Fitting a minibinder to the sulfurtransferase subunit TusB

The surface of TusB that this binder covers has two main parts: a helix bearing exposed hydrophobic side chains, and a C-terminal strand whose backbone is open to pairing. The target, sulfurtransferase complex subunit TusB, comes from an Oceanospirillaceae bacterium, and the minibinder is 94 residues long. Every structure here is predicted, and every verdict on binding is computed from those structures rather than measured.

Target sequence: MLHILQTHLSQADLARLLELAQEDDAIVLMDDGVYNQNQLTKPHCSIYVMQSHNEMRGLAAKQFTKPLDMAGLVQLTTNHTNSVSW

Starting binder: SRASPEEIAAALAEILREADAVGVDELERRLFAALRRYRLTYLELLEGFVDVIAAGLLSSEPEPFPLPGARVSHQSPVQREVMQRFADRALAEQ

Co-folded model of the target and the binder:
């Protein structure tokens, strides 16, 4: 499952997402969803952040995240049959 | 004037929803036609595809997810194969 976060979730909703995500899931932080980086705990899956969206907001990649560009995002979408947008 | 990102995403969603009915080769032809009609680069077509997924437009009736406001997109094997072909073309163009 690919999880696409475009908004800053409540701490409770983010914690629930991090708990339900499986090892072969992926999470992508983009748009205002990049602000979720500040509240990450040790995840069960890879978490990616759109690097340009961080840079536009003056943010650097935080612990537990990997930088992603558009080509990488497209590859993630084709690698996961199901996606959830938050 | 030029089509907006929202108009492009809506057009791509209509094409992509037919994937299983038309198959890989015809889906690819329709996406090439959209690319020509809207004057898109391969990368812009892929950005439109991501917009479709993020907006939950692959299904006209997206399934609810356990959290409020979440939208689910399901990709068929046909959609995944054709979009991989365009991703490969975009990379080769760079």
């Amino acid at each position: 499952m690919l999880h696409i976060l475009q908004t800053h979730l409540s701490q409770a909703d983010l914690a629930r997402l991090l708990e339900l995500a499986q090892e072969d899931d992926a999470i992508v932080l983009m748009d205002d969803g990049v602000y979720n980086q500040n509240q990450l705990t040790k995840p069960h899956c890879s978490i990616y952040v759109m690097q340009s969206h961080n840079e536009m907001r003056g943010l650097a990649a935080k612990q537990f995240t990997k930088p992603l560009d558009m080509a990488g995002l497209v590859q993630l979408t084709t690698n996961h049959t199901n996606s959830v947008s938050w | 004037s030029r089509a907006s990102p929202e108009e492009i995403a809506a057009a791509l969603a209509e094409i992509l929803r037919e994937a299983d009915a038309v198959g890989v080769d015809e889906l690819e032809r329709r996406l090439f036609a959209a690319l020509r009609r809207y004057r898109l680069t391969y990368l812009e077509l892929l950005e439109g595809f991501v917009d479709v997924i993020a907006a939950g437009l692959l299904s006209s009736e997206p399934e609810p997810f356990p959290l409020p406001g979440a939208r689910v997109s399901h990709q068929s094997p046909v959609q995944r194969e054709v979009m991989q072909r365009f991703a490969d073309r975009a990379l080769a163009e760079q």

The binder's third helix lies against target Met70, Leu73, Val74 and Thr77, and its fourth helix forms hydrogen bonds alongside. Between these helices, a binder loop covers target Val84 and Trp86, and a short strand pairs with target Ser83 and Ser85. Each mutant is made from the best design so far, called the current lead.

The first swap is A87V, in the fourth helix, where alanine only grazes target Val74. Compared with the starting design, its predicted binding is better. Valine settles against Val74, as does binder Met83, while binder Leu46 reaches target Ala71. Two added methyl groups probably fill a small hydrophobic gap. A87V is carried forward.

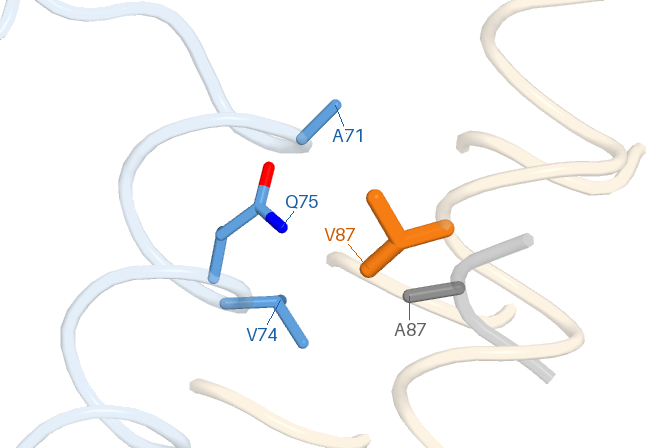
A87V beside target Ala71, Val74 and Gln75, with the old side chain gray, the new one orange and target residues blue. Each close-up shows one of several predicted models, with close polar atoms joined by dashes; the text counts only contacts that most of the models share.

A10R with F65Y changes a first-helix alanine away from the interface and a loop phenylalanine resting on target Val84 and Trp86. The pair is predicted to underperform the current lead and is dropped. Arg10 makes no lasting contact. Tyr65 adds target Met1, while binder Ile53 leaves target Thr77. This mutant alone cannot show which swap is responsible.

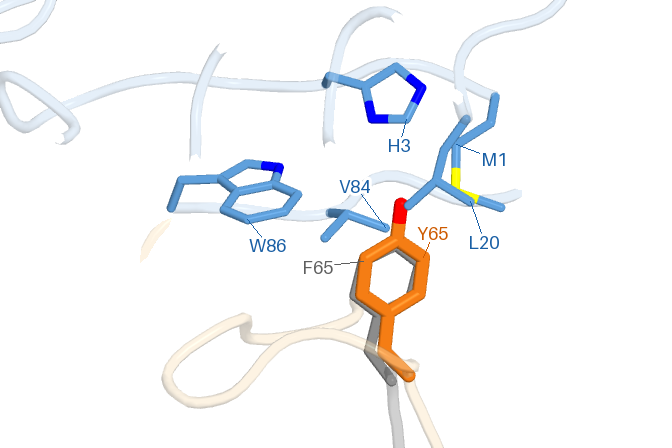
F65Y among target Met1, His3, Leu20, Val84 and Trp86.

F65L with R71Y replaces the same phenylalanine and a strand arginine that lies against target Ser85 and pairs with its backbone. The computed effect on binding is strongly unfavorable. Tyr71 preserves both interactions, but Leu65 loses target Trp86 and scarcely reaches Val84. Reduced packing may contribute, although a cost from Tyr71 cannot be excluded.

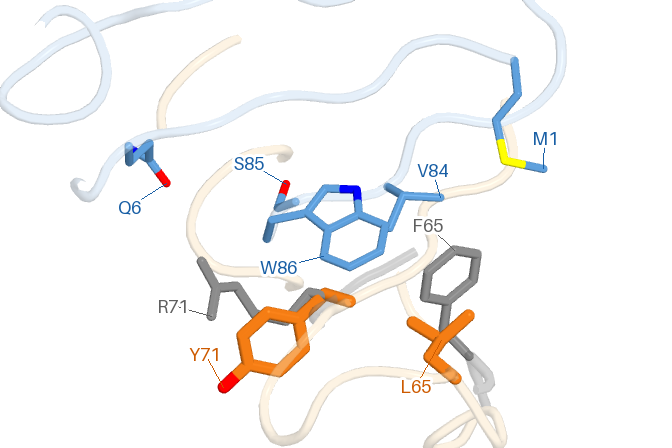
R71Y and F65L with target Gln6, Val84, Ser85 and Trp86.

F65Y alone adds a hydroxyl to the ring covering target Val84 and Trp86. This mutant is expected to bind less tightly than the current lead. Tyr65 keeps those partners, touches target Leu20 and hydrogen-bonds to target His3, while binder Ile53 again leaves target Thr77. Tyrosine is thus a liability in this background, though the contacts do not clearly explain why.

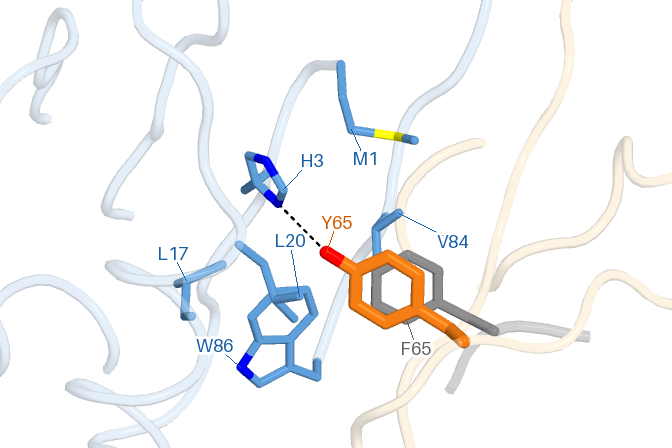
F65Y with target His3, Leu20, Val84 and Trp86.

A54T with F65Y combines that loop swap with one in the third helix, where the alanine backbone bonds to target Ser85. After these swaps, the predicted affinity is higher. Thr54 fits against target Ile4 and Gln6, and Tyr65 retains only target Val84. Since F65Y alone was unfavorable, the gain points to threonine, whose branched side chain probably fills space that alanine leaves empty. Both swaps enter the current lead.

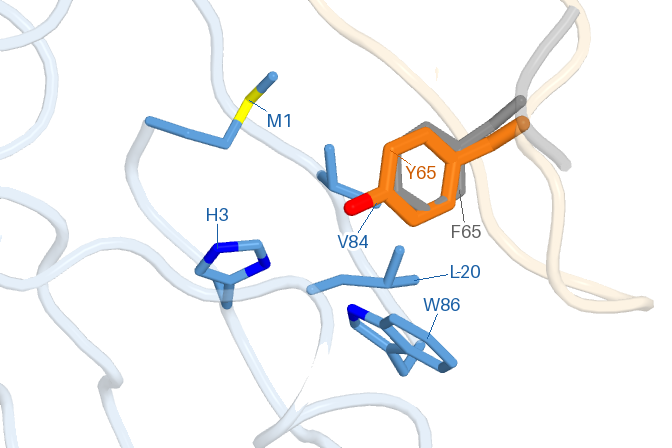
The F65Y swap of this pair, near target Met1, His3, Leu20, Val84 and Trp86.

L16F with H74R alters a first-helix leucine outside the interface and a loop histidine hydrogen-bonded to target Asn82. Modelled binding is judged far worse than the current lead's. No reliable bound arrangement emerges, so contacts offer no explanation. Phenylalanine might disturb the binder's fold, or arginine might fit poorly beside the paired strands.

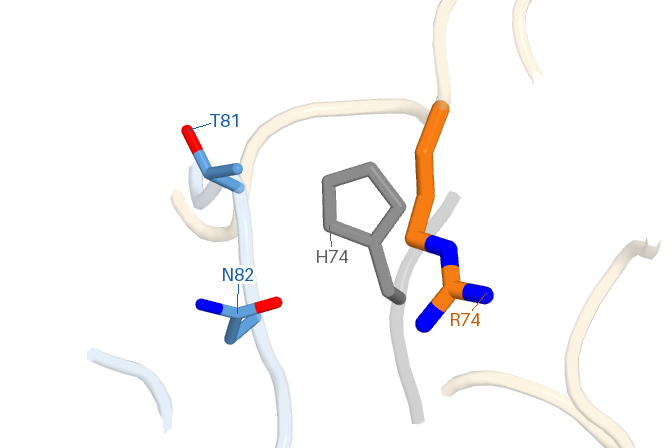
H74R laid onto the earlier design's pose, beside target Thr81 and Asn82.

E18R reverses a charge in the first helix, where glutamate has no persistent target partner. In the prediction, it roughly matches the current lead and is not kept. Arginine also stays clear of the target, which likely explains the indifference.

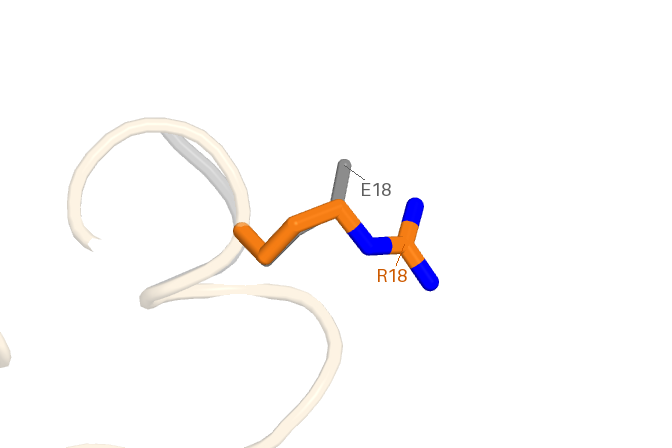
E18R, with no target residue near enough to be drawn.

Y65I with L67F changes the loop tyrosine on target Val84 and the nearby leucine on target Leu20 and Trp86. The computed effect is about neutral, and the current lead stands. Ile65 only brushes Val84, while Phe67 spreads over target Arg16, Leu17 and Trp86. A ring gained at one position may offset a ring lost at the other.

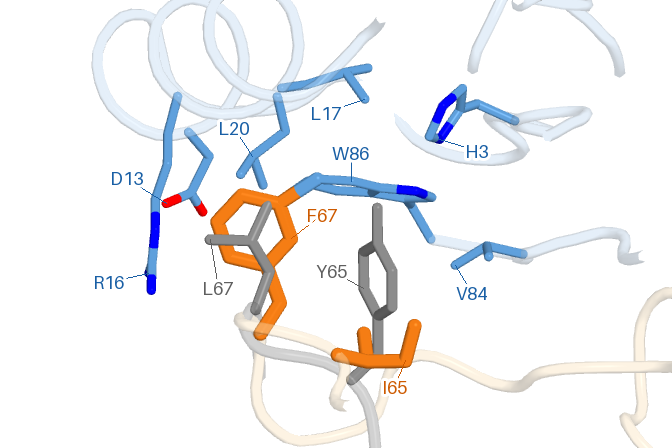
L67F and Y65I with target Arg16, Leu17, Leu20, Val84 and Trp86.

Q75R with M83Q replaces a loop glutamine hydrogen-bonded to target Thr77 and a fourth-helix methionine touching target Val74. This mutant is expected to bind far more weakly than the current lead. Arg75 bonds to target Thr77, His80, Thr81 and Ser83, but Gln83 hardly meets Val74, and binder Phe49 loses it too. The extra hydrogen bonds may not repay the lost hydrophobic cover, though neither swap is tested alone.

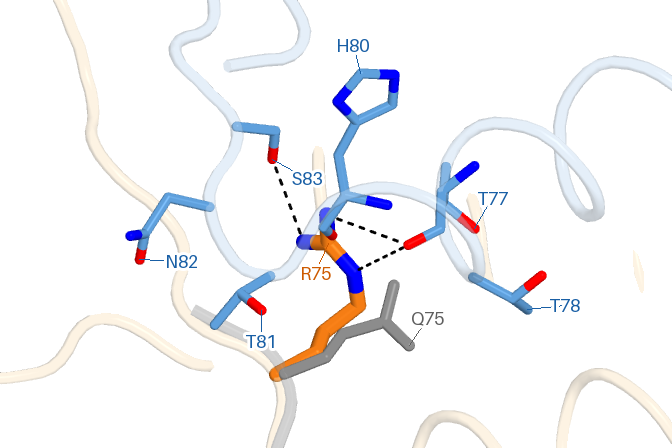
Q75R near target Thr77, His80, Thr81 and Ser83.

V87M lengthens the fourth-helix side chain seated on target Val74. After this swap, the predicted affinity is much lower. Methionine touches target Ala71, Val74 and Gln75, but binder Leu46 loses target Ala71, and binder Gln75 loses a hydrogen bond to target Thr77. A gap that suits valine is probably too small for methionine, which unsettles its neighbors.

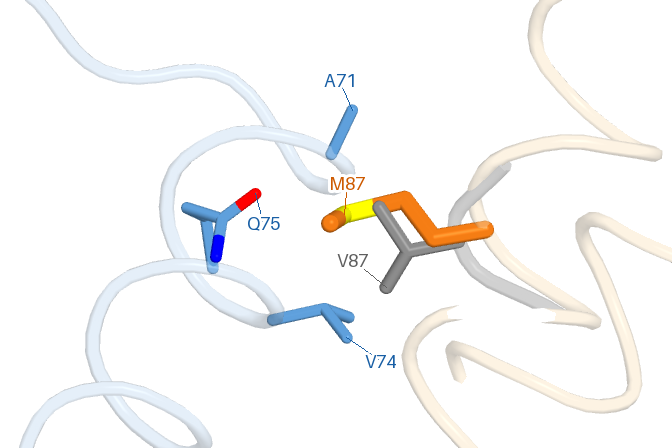
V87M beside target Ala71, Val74 and Gln75.

L67N with A70S makes two loop positions polar: the leucine on target Leu20 and Trp86, and an alanine skimming target Val84 and Ser85. Predicted binding is judged about equivalent, so the current lead remains. Asn67 stays on Trp86 and bonds to target Asp13, while Ser70 remains peripheral. The new hydrogen bond may compensate for the lost Leu20 contact.

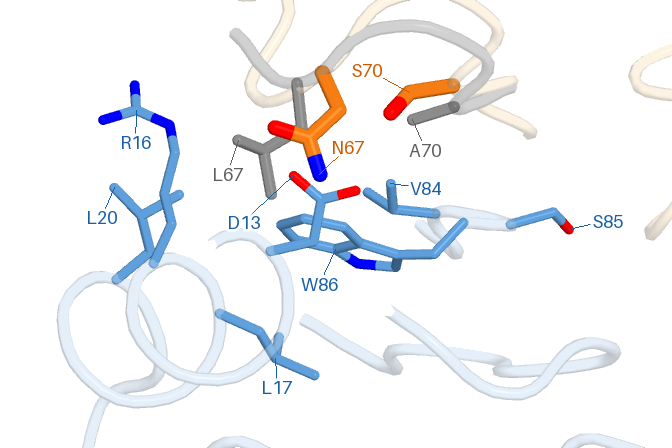
L67N and A70S with target Asp13, Leu20, Val84, Ser85 and Trp86.

L43F with L46R changes two third-helix leucines, the first lightly touching target Met70 and the second covering target Ala71 and Val74. In the model, the pair falls far behind the current lead. Phe43 finds no steady partner, Arg46 keeps only Val74, and binder Val50 leaves Met70. Placing a charge against this nonpolar patch is a plausible cause, though Phe43 may share the blame.

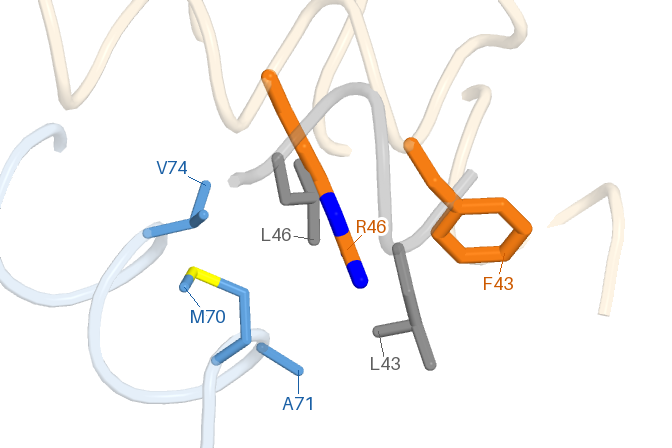
L46R and L43F facing target Met70, Ala71 and Val74.

L43K with V50F alters that same lightly engaged leucine and a third-helix valine nestled among target Met30, Met70 and Leu73. The predicted effect is strongly unfavorable. Lys43 holds no contact, and Phe50 trades Met70 for target Ile4. Binder Thr54 and Arg71 both lose target Gln6, suggesting that the ring crowds this site, although its effect is not isolated.

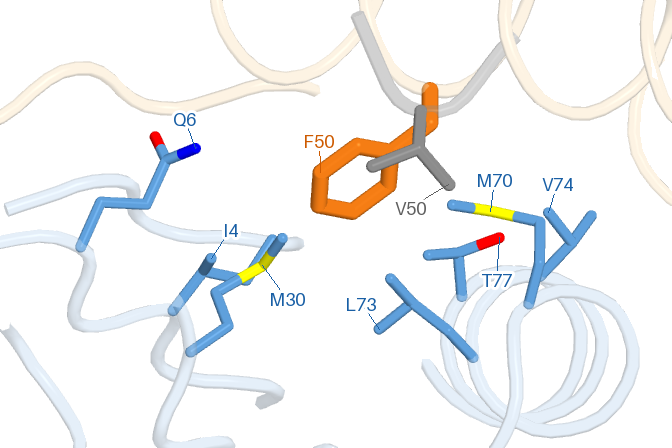
V50F among target Ile4, Gln6, Met30, Met70 and Leu73.

I53R with S73P replaces a third-helix isoleucine on target Thr77 and a strand serine paired with target Ser83. The mutant is expected to bind much less tightly than the current lead, and it cannot be placed on the target with confidence. Proline lacks the backbone amide hydrogen used in strand pairing, and arginine brings charge to a packed position, so either could be responsible.

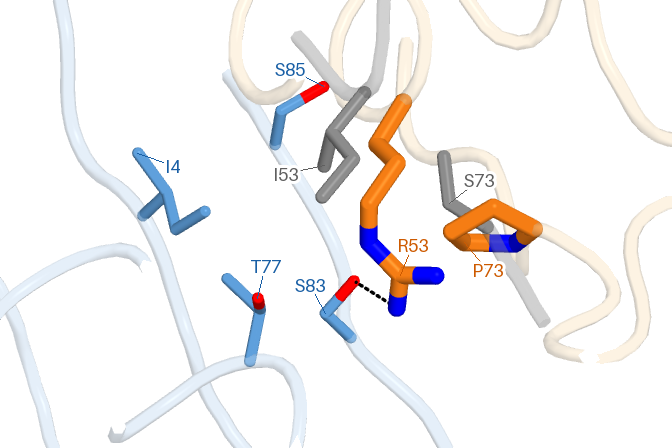
I53R and S73P with target Ile4, Thr77, Ser83 and Ser85.

V87K puts lysine in place of the valine on target Val74. With this swap, the computed affinity is far lower. Lysine leaves Val74 to bond with target Gln75 and Thr78, while binder Leu46, Phe49 and Val50 each lose a hydrophobic contact. As with methionine, a long side chain seems unable to reproduce valine's compact fit.

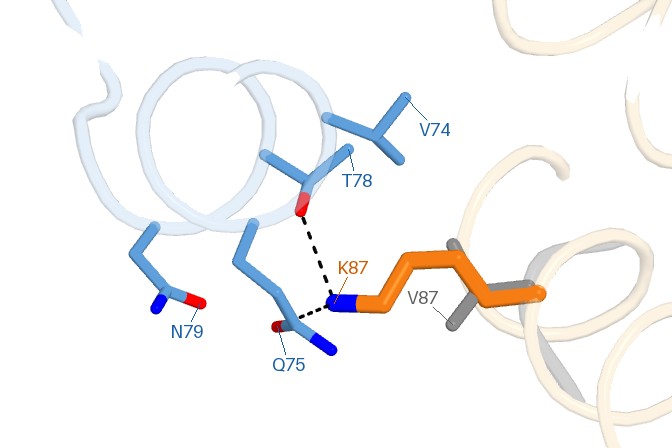
V87K near target Val74, Gln75 and Thr78, with the old binder laid onto the new pose.

P66M with H74N changes a loop proline that has no regular target contact and the histidine bonded to target Asn82. Modelled binding is judged about equal to the current lead's, and neither swap is kept. Met66 stays unengaged, while Asn74 lies against Asn82 and preserves the hydrogen bond, apparently doing histidine's job.

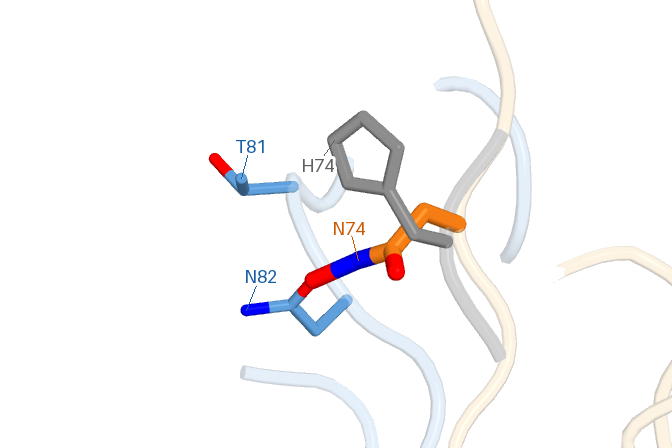
H74N beside target Thr81 and Asn82.

Y42L with R80K replaces a third-helix tyrosine off the interface and a fourth-helix arginine lying on target Thr78. The pair is predicted to outperform the current lead. Lys80 keeps Thr78 and bonds to the backbone of target His80, while binder Gln84 gains a bond to Thr78. The shorter lysine may position its charge better, though Leu42, still off the interface, could help indirectly. Both swaps are carried forward.

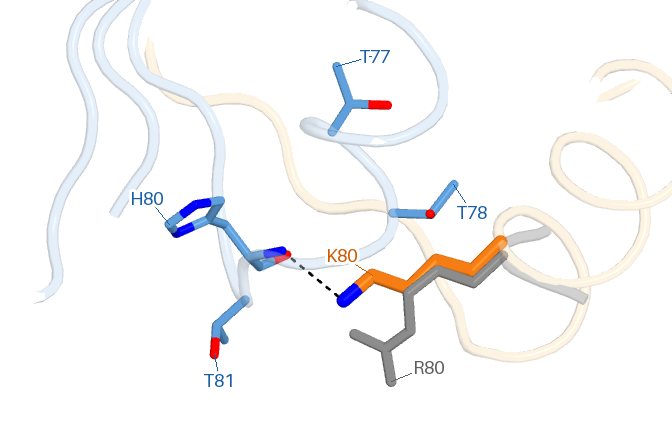
R80K with target Thr77, Thr78, His80 and Thr81.

Q75N shortens the binder's loop glutamine, which touches and hydrogen-bonds to target Thr77. Its computed effect on binding is unfavorable. Asn75 loses the bond and only grazes target Thr77 and Thr81. The amide is the same, but with one methylene fewer it probably cannot reach.

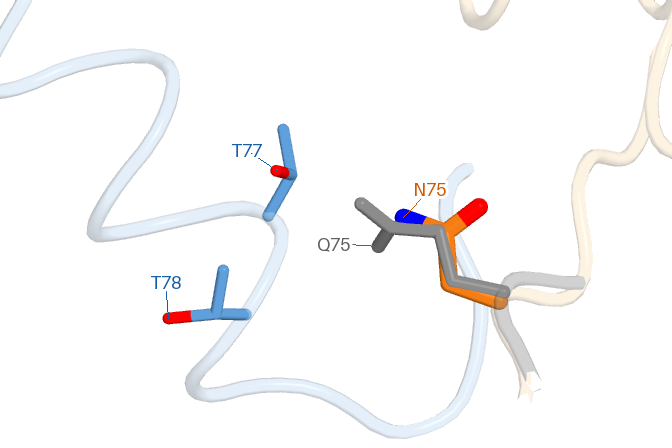
Q75N beside target Thr77 and Thr78.

A70Q with Q75E changes the loop alanine at the fringe of target Val84, Ser85 and Trp86, along with the glutamine on target Thr77. This mutant is expected to bind about as well as the current lead, which is retained. Gln70 rests on Val84 and Trp86, and Glu75 keeps the Thr77 hydrogen bond. Glutamate matches glutamine in length, supporting the idea that reach matters here.

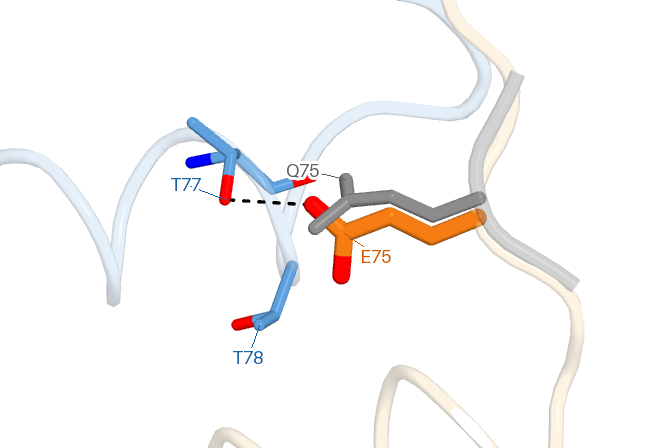
Q75E beside target Thr77 and Thr78.

The best design overall carries Y42L, A54T, F65Y, R80K and A87V. It is predicted to bind far better than the starting design, and its interface is modelled with confidence.

Final binder: SRASPEEIAAALAEILREADAVGVDELERRLFAALRRYRLTLLELLEGFVDVITAGLLSSEPEPYPLPGARVSHQSPVQKEVMQRFVDRALAEQ

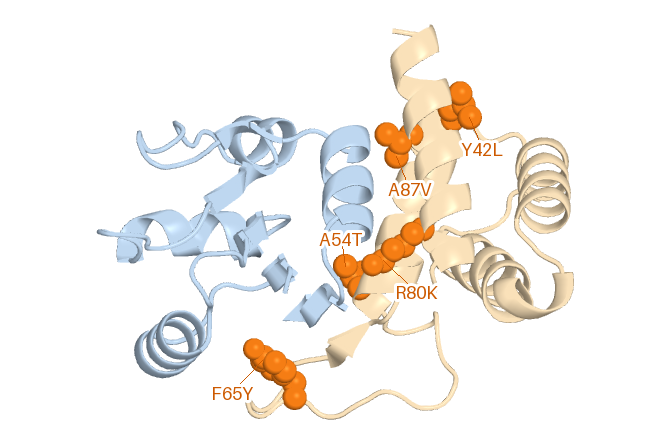
The whole final complex, with the target pale blue, the binder pale orange and side chains that differ from the start as orange spheres.

On the target helix around Met70 and Val74, the predictions favor closely fitted hydrophobic side chains from binder Leu46, Phe49, Val50, Ile53 and Val87. The clearest gains come from small branched residues: valine at binder position 87, and threonine at 54 against target Ile4 and Gln6. Long side chains at 87 fare badly, as do mutants that include a charge at 46 or 53, a ring at 50 or a polar residue at 83.

Along the target's C-terminal strand, the predictions favor intact backbone pairing through binder positions 71 and 73, making proline a risk. Nearby, they favor polar binder residues of suitable reach: histidine or asparagine at 74, glutamine or glutamate at 75, and glutamine at 84, with lysine at 80 favored in company with Leu42. Loop positions 67 and 70 accept varied chemistry, while the effect of position 65 appears to depend on its surroundings. Extra contacts are a poor trade when they disturb the snug packing on the target helix.